Side-chain edits in a minibinder for a GatB/YqeY domain-containing protein

The target is a GatB/YqeY domain-containing protein from the Bacteroidota/Chlorobiota group.

Target sequence: MELSDRIGSDMKEAMRSGEKLRLETLRSLRAVMLELEKSGKDNVTDDDELKAVMNQAKRRKDAAEQFRAAGRDDLAAKEDAELVFIELYLPKQLSDDDIKAEVNKIVQEAGASGPGDFKIVMPKAMAAMRGRADGSRVQAAVKSALEGSAG

Starting binder sequence: SKEIERVKKLMVKLVRAMFEEMGGTEEEFEKAMKNLWNELDENMLKVMAESDPEAVLEELYYFVVSGLPEELKKKFFKAFLKVQKKVRKMMQ

Predicted starting complex, target first:
């Protein structure tokens, strides 16, 4: 079942049950899915949809941090609640330890031994952890693993 | 209520506009509306009555497209986009 179909079905349920914040959050996700469909038409992949949902989650995390830093815990709480709803459309996010373990496995399997192998390892790591870790976290882990491997 | 009556009229206009853009028949439109009314309950209508016209249009697209034959879904999506553009202009 496509992600857009699942979002649509869940919107019907949120409307039926009167879940206003959930519905508002789902409307935001739907808007992003429609823009992807408009721009990509026949070429929107599952990865494109997943990346878009990851971006929406990142925006809520960043906003919540900014509101907390400004002493606006009330606004941060709203962002946190929206994040919970968005994360239901993502696989379980990996811990830093899980990311390190997966990257080390990929480095070993690829026979990689140093920073020069980044361009070999990074695509494999992104594919293996698709939707389960933000790209910047994966990149940091790959760089760390290749530096450690060399030392 | 007056707000529910108004949103029902808007819903008819928007679904009709999408079927007209698609080149759909009156019979297809009437079947879609019958299915739509059977699917919507009072709480859903209240939510739609509180929504702006573009949000209503997007909800209608999703409710209607799920019941269409596969061969019509692509045409209906294109019709939705054309109607969406018109609705956005009215809201400016």
């Amino acid at each position: 079942m496509e992600l857009s179909d699942r979002i649509g079905s869940d919107m019907k349920e949120a409307m039926r049950s009167g879940e206003k914040l959930r519905l508002e959050t789902l409307r935001s996700l739907r808007a992003v899915m429609l823009e992807l469909e408009k721009s990509g038409k026949d070429n929107v992949t599952d990865d494109d949809e997943l990346k878009a949902v990851m971006n929406q989650a990142k925006r809520r995390k960043d906003a919540a941090e900014q509101f907390r830093a400004a002493g606006r815990d009330d606004l941060a709480a709203k962002e946190d609640a929206e994040l919970v709803f968005i994360e239901l459309y993502l696989p379980k996010q990996l811990s830093d330890d899980d990311i390190k373990a997966e990257v080390n496995k990929i480095v070993q399997e690829a026979g990689a031994s140093g920073p020069g192998d980044f361009k070999i390892v990074m695509p494999k790591a992104m594919a293996a952890m698709r939707g389960r870790a933000d790209g910047s976290r994966v990149q940091a882990a790959v760089k760390s693993a290749l530096e450690g491997s060399a030392g | 209520s007056k707000e529910i009556e108004r949103v029902k009229k808007l819903m008819v206009k928007l679904v009709r506009a999408m079927f007209e853009e698609m080149g759909g028949t009156e019979e297809e439109f009437e079947k879609a509306m019958k299915n739509l009314w059977n699917e919507l309950d009072e709480n859903m209508l209240k939510v739609m009555a509180e929504s702006d016209p573009e949000a209503v249009l997007e909800e209608l697209y999703y409710f209607v497209v799920s019941g269409l034959p596969e061969e019509l879904k692509k045409k209906f999506f294109k019709a939705f986009l054309k109607v969406q553009k018109k609705v956005r202009k009215m809201m400016q």

All structures here are computer models, and every effect on binding is predicted from them rather than measured.

What does E39K, a charge reversal in the binder's second helix, do to the starting design? Predicted affinity falls. Glu39 forms a salt bridge with target Lys12, and a lysine in its place probably turns attraction into repulsion, although the mutant cannot be placed reliably on the target.

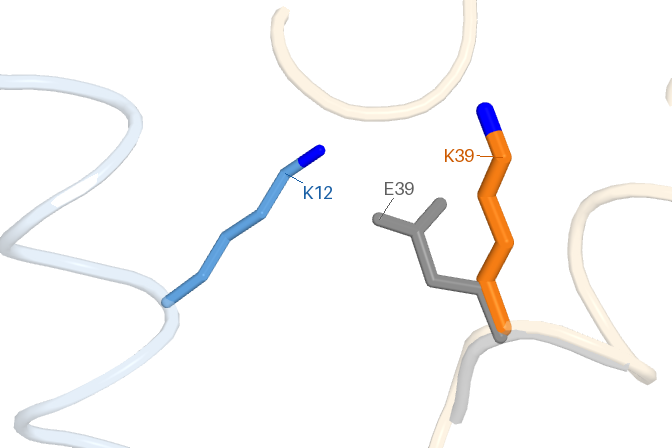
E39K laid onto the earlier pose near target Lys12, with the old side chain gray, the new one orange and target residues blue. Throughout, dashed lines are the polar contacts of just the one model drawn; the text counts only contacts that most of the models share.

How does N43E, in the third helix, fare? It lowers predicted affinity. Binder Asn43 hydrogen-bonds to the backbone of target Arg16. An amide can donate a hydrogen bond and a carboxylate cannot, which may explain the loss, but the mutant's own contacts are uncertain.

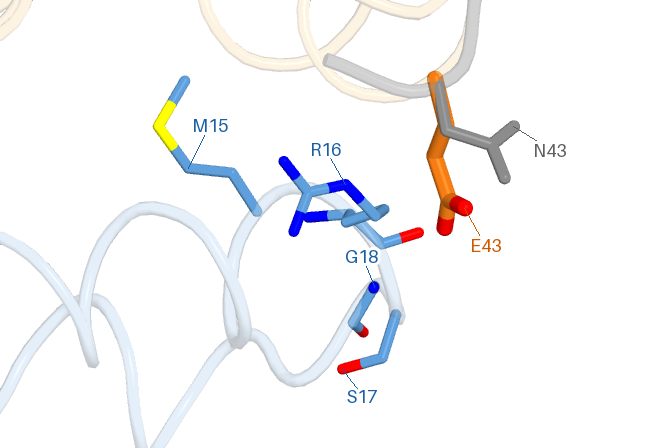
N43E laid onto the earlier pose beside target Met15, Arg16, Ser17 and Gly18.

What if E59Q in the fourth helix is paired with F77L in the fifth? Predicted affinity falls. Binder Glu59 lies against target Met15 and forms salt bridges with Arg27 and Arg30, while binder Phe77 rests on target Glu37. Losing either the charge or the ring could matter, and the mutant gives no dependable structure to consult.

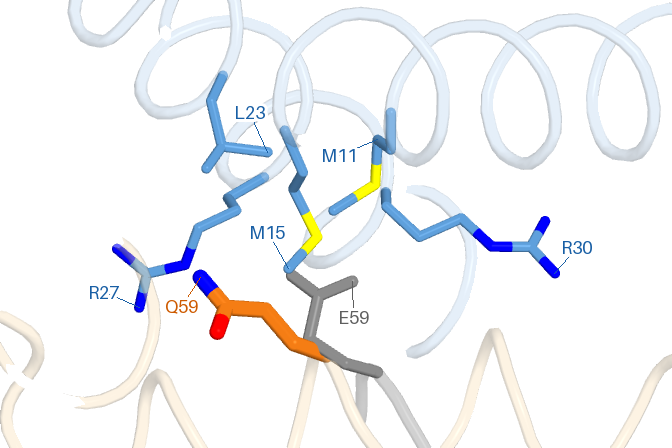
E59Q among target Met11, Met15, Leu23, Arg27 and Arg30.

Suppose the same positions take E59A and F77W instead? Now predicted affinity falls steeply. Alanine gives up the glutamate's reach as well as its charge, and tryptophan needs more room than phenylalanine. With both edits present and the binding geometry unresolved, neither can take the blame alone.

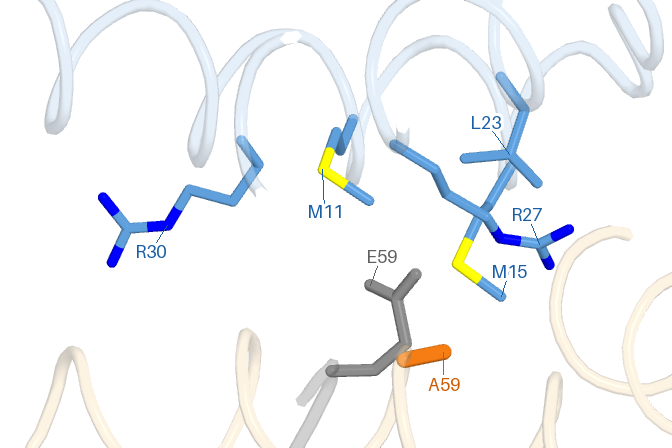
E59A with target Met11, Met15, Leu23, Arg27 and Arg30.

What happens with E58W, in the fourth helix? There is a large fall in predicted affinity. Binder Glu58 pairs with target Arg30 and lies against Leu34. The mutant finds no clear placement, so either the missing charge or the added bulk might be responsible.

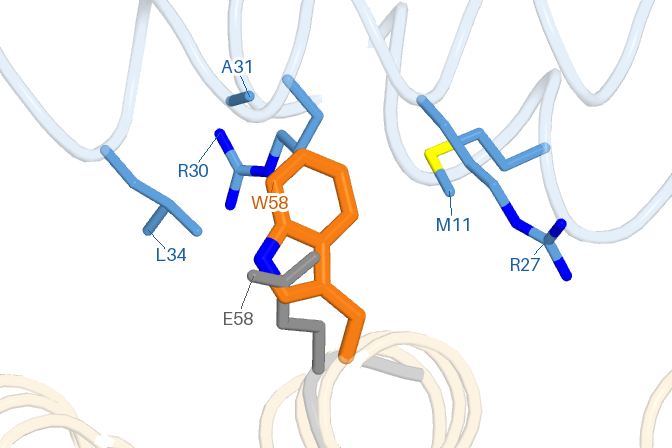
E58W near target Arg27, Arg30, Ala31 and Leu34.

And a leucine there, E58L? Predicted affinity holds about level. Leu58 loses the salt bridge and only grazes target Leu34, which binder Phe77 now contacts. Since the charge can go at little cost, tryptophan's size looks the likelier problem. The starting design remains the best design so far.

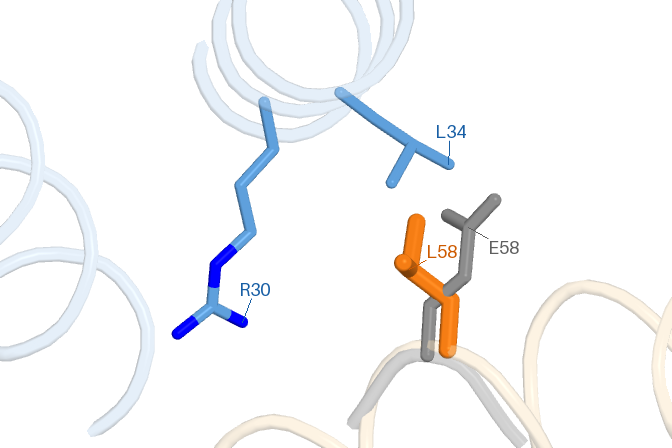
E58L beside target Arg30 and Leu34.

What comes of adding a charge to the third helix with V47E? Predicted affinity hardly moves. Glu47 keeps the valine's contact with target Met15, reaches Leu23 and forms salt bridges with Lys20 and Arg27. The cost of stripping water from these charges may cancel their attraction. The edit is not kept.

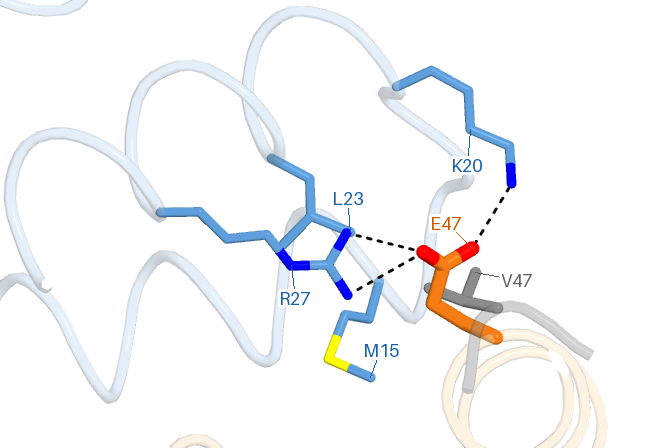
V47E with target Met15, Lys20, Leu23 and Arg27.

How about E39Y together with V47L? Predicted affinity falls sharply. Tyrosine cannot reproduce the salt bridge to target Lys12, and leucine may crowd the spot where valine meets target Met15. Both ideas are tentative, because the edits come together and the modelled complex is unreliable.

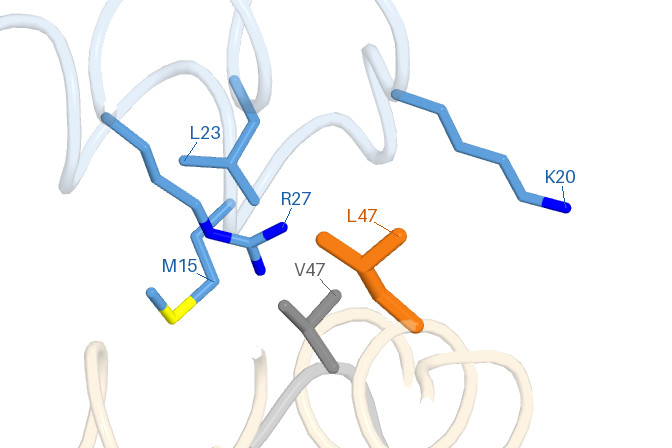
V47L near target Met15, Lys20, Leu23 and Arg27.

Where does combining N43E with F63I lead? To a fall in predicted affinity. Phe63, in the binder's fourth helix, lies against target Lys12 and Met15, and isoleucine may cover them less well. Yet the mutant's arrangement is uncertain, and N43E is unfavorable alone, so this says little about F63I.

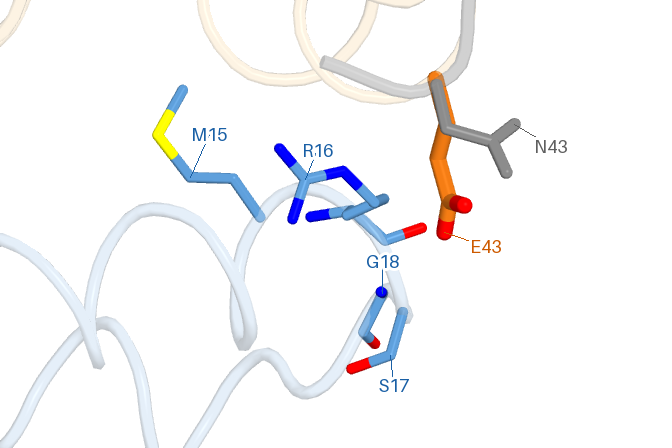
N43E from the double mutant, laid onto the earlier pose by target Met15, Arg16, Ser17 and Gly18.

What does F63V do by itself? Predicted affinity falls a long way. The mutant has no trustworthy bound structure, but a short, branched valine probably cannot span target Met15 and the hydrocarbon stem of Lys12 as the phenyl ring does.

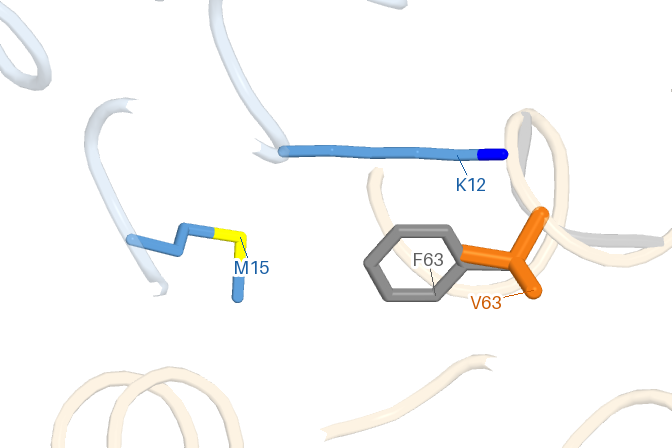
F63V laid onto the earlier pose against target Lys12 and Met15.

What follows from exchanging an acid for an aromatic ring with E59Y? Predicted affinity rises. Tyr59 gives up the salt bridges to target Arg27 and Arg30 and nestles against Met11, Met15, Leu23 and Arg27. This largely nonpolar patch seems to suit a broad ring better than a carboxylate.

Other contacts shift too. Binder Glu58 switches its salt bridge from target Arg30 to Arg27, and binder Ser51 loses its hydrogen bond to Arg27. The binder's Glu50 now pairs with target Lys20, and its Phe77 meets target Leu34. This mutant becomes the best design so far.

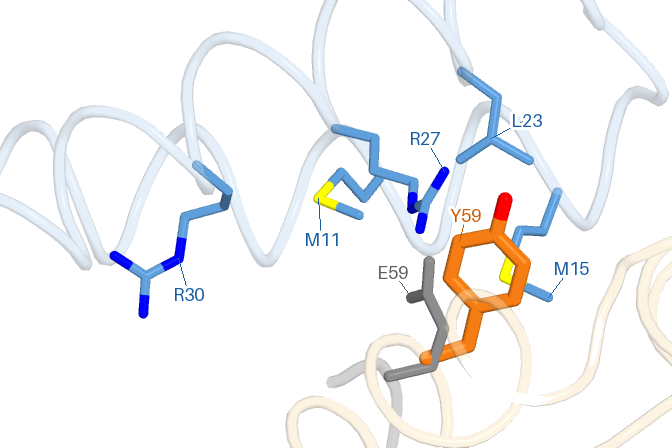
E59Y among target Met11, Met15, Leu23, Arg27 and Arg30.

With Tyr59 in place, what does E54V do? Predicted affinity is essentially unchanged. Glu54, in the binder's fourth helix, only brushes target Arg27, and valine makes no lasting contact. There appears to be little at stake here, and Glu54 stays.

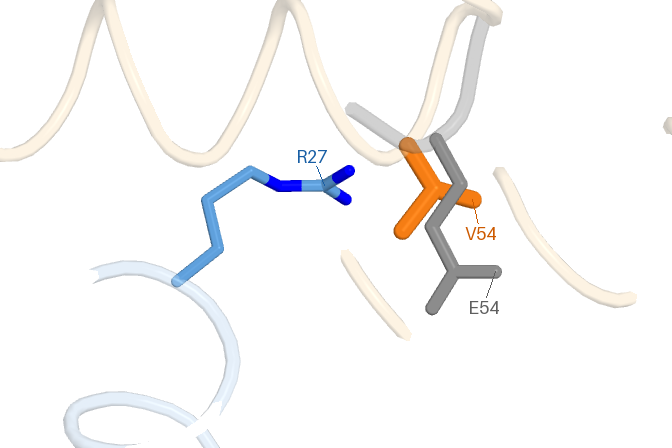
E54V near target Arg27.

What about Q84L, in the fifth helix? It leaves predicted affinity about where it was. Binder Gln84 is just within reach of target Leu34, and Leu84 does not consistently meet the target. A hydrophobic side chain presumably needs a surface to cover before it can help. The edit is set aside.

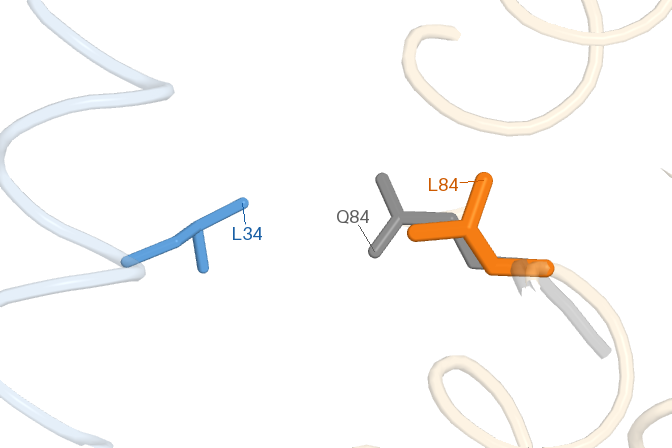
Q84L near target Leu34.

How does the design respond to Y61H, in the fourth helix? Predicted affinity rises strongly. Whereas Tyr61 skims target Arg30, His61 hydrogen-bonds to it, and a backbone hydrogen bond also appears between binder Glu58 and that arginine. A neutral histidine has a ring nitrogen that can accept a hydrogen bond, and its smaller ring may fit more easily. The best design so far now carries E59Y and Y61H.

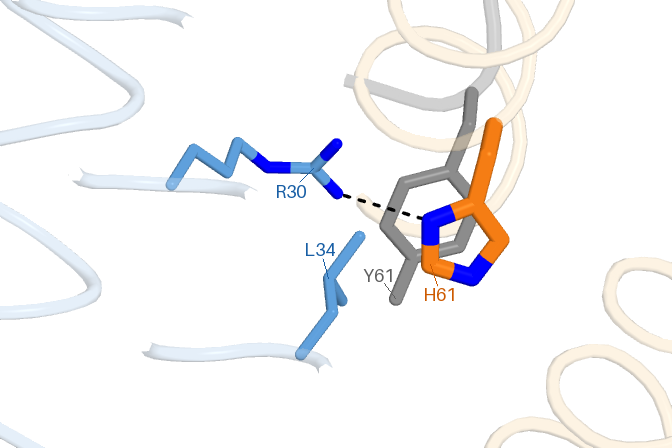
Y61H beside target Arg30 and Leu34.

What if Y59R puts a positive charge at position 59? Predicted affinity falls heavily. The ring that covers target Met11, Met15 and Leu23 is gone, and the new arginine would sit near target Arg27. Lost packing and repulsion are both plausible, though the model cannot settle how this mutant docks.

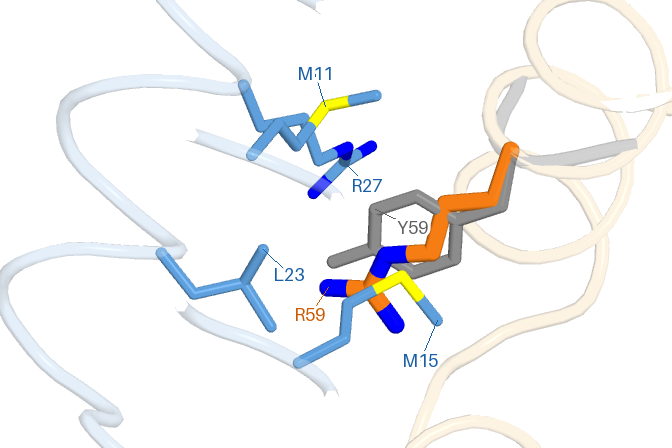
Y59R laid onto the earlier pose among target Met11, Met15, Leu23 and Arg27.

What is the effect of removing a methyl group with A55G? Predicted affinity falls. Binder Ala55 sits against target Arg27, which glycine scarcely reaches. Glycine also tends to loosen helices, here the fourth. New packing between binder Glu39 and target Lys12 apparently does not compensate.

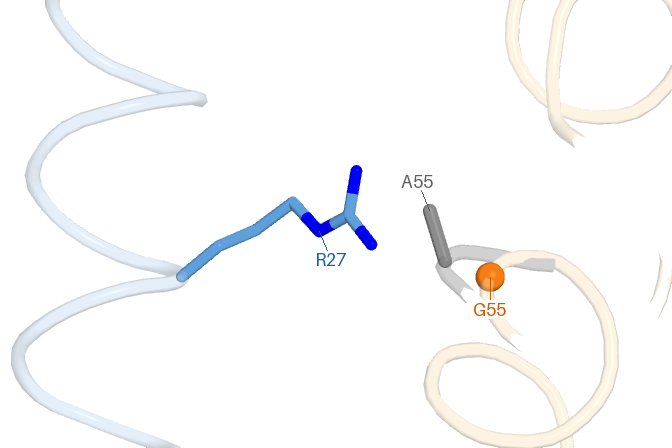
A55G next to target Arg27.

How do V7A in the first helix and Y62I in the fourth fare together? Predicted affinity rises. Binder position 7 has no stable contact with the target before or after. Ile62 keeps the tyrosine's packing against target Gly8, Met11, Lys12 and Arg30, without its hydrogen bond to the Ser9 backbone.

Target Lys12 gains packing from binder Met44 and a hydrogen bond from binder Ser66, perhaps because isoleucine leaves more room. Meanwhile, the backbone hydrogen bond between binder Glu58 and target Arg30 disappears, and binder Phe80 leaves target Leu34. Neither edit can be credited alone, and both pass into the best design so far.

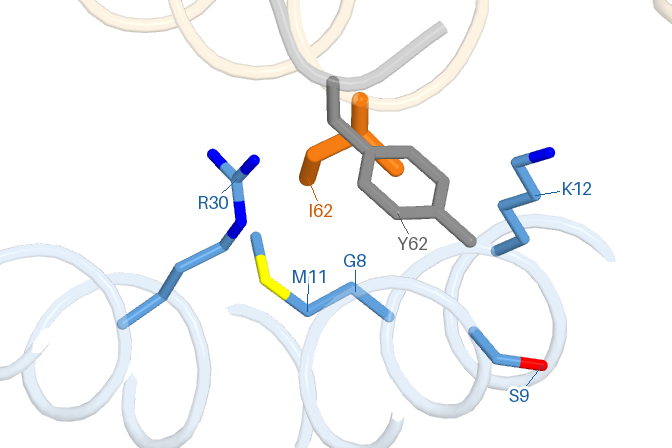
Y62I with target Gly8, Ser9, Met11, Lys12 and Arg30.

What does E58Y do in this setting? Predicted affinity falls. Binder Glu58 lies along target Arg27 and forms a salt bridge with it, whereas Tyr58 contacts target Ala31 and Leu34. The exchange seems a poor one and, together with E58W, suggests that large rings do not suit this position.

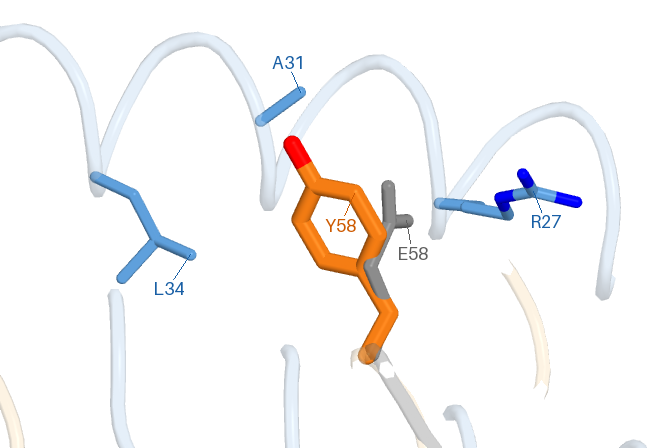
E58Y with target Arg27, Ala31 and Leu34.

The best design overall carries V7A, E59Y, Y61H and Y62I. Its predicted affinity is far above that of the start, and its interface is modelled with confidence.

Final binder sequence: SKEIERAKKLMVKLVRAMFEEMGGTEEEFEKAMKNLWNELDENMLKVMAESDPEAVLEYLHIFVVSGLPEELKKKFFKAFLKVQKKVRKMMQ

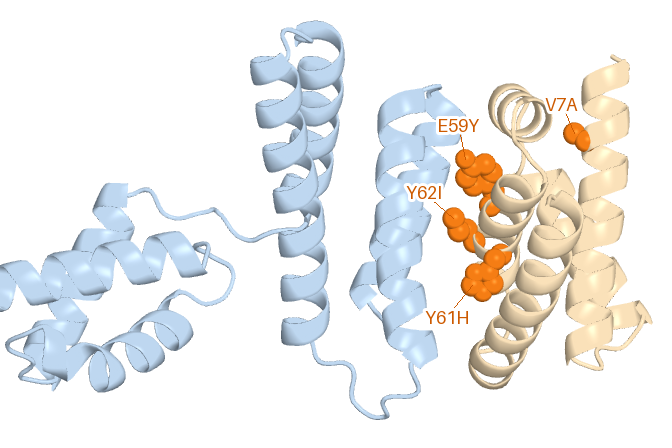
The final complex, with the target pale blue, the binder pale orange and side chains that differ from the start as orange spheres.

What, then, does this target want from a binder? The predictions favor nonpolar cover around target Met15, supplied by aromatic rings at binder positions 59 and 63 alongside Met44, Val47 and Met48. Isoleucine fits at binder position 62, though it is seen only together with V7A. Farther along, binder Phe77 covers target Leu34, Glu37 and Lys38, with binder Leu81 joining it on that lysine.

Around this core, the predictions favor partners for the target's basic residues: binder Glu39 for Lys12, binder Asn43 for the Arg16 backbone, binder Ala55 and Glu58 for Arg27, and especially binder His61 for Arg30. They disfavor positive charge at binder positions 39 and 59, glutamate at 43, glycine at 55, large rings at 58 and valine at 63. Extra salt bridges from position 47 and hydrophobic side chains at the outlying positions 54 and 84 bring no predicted gain.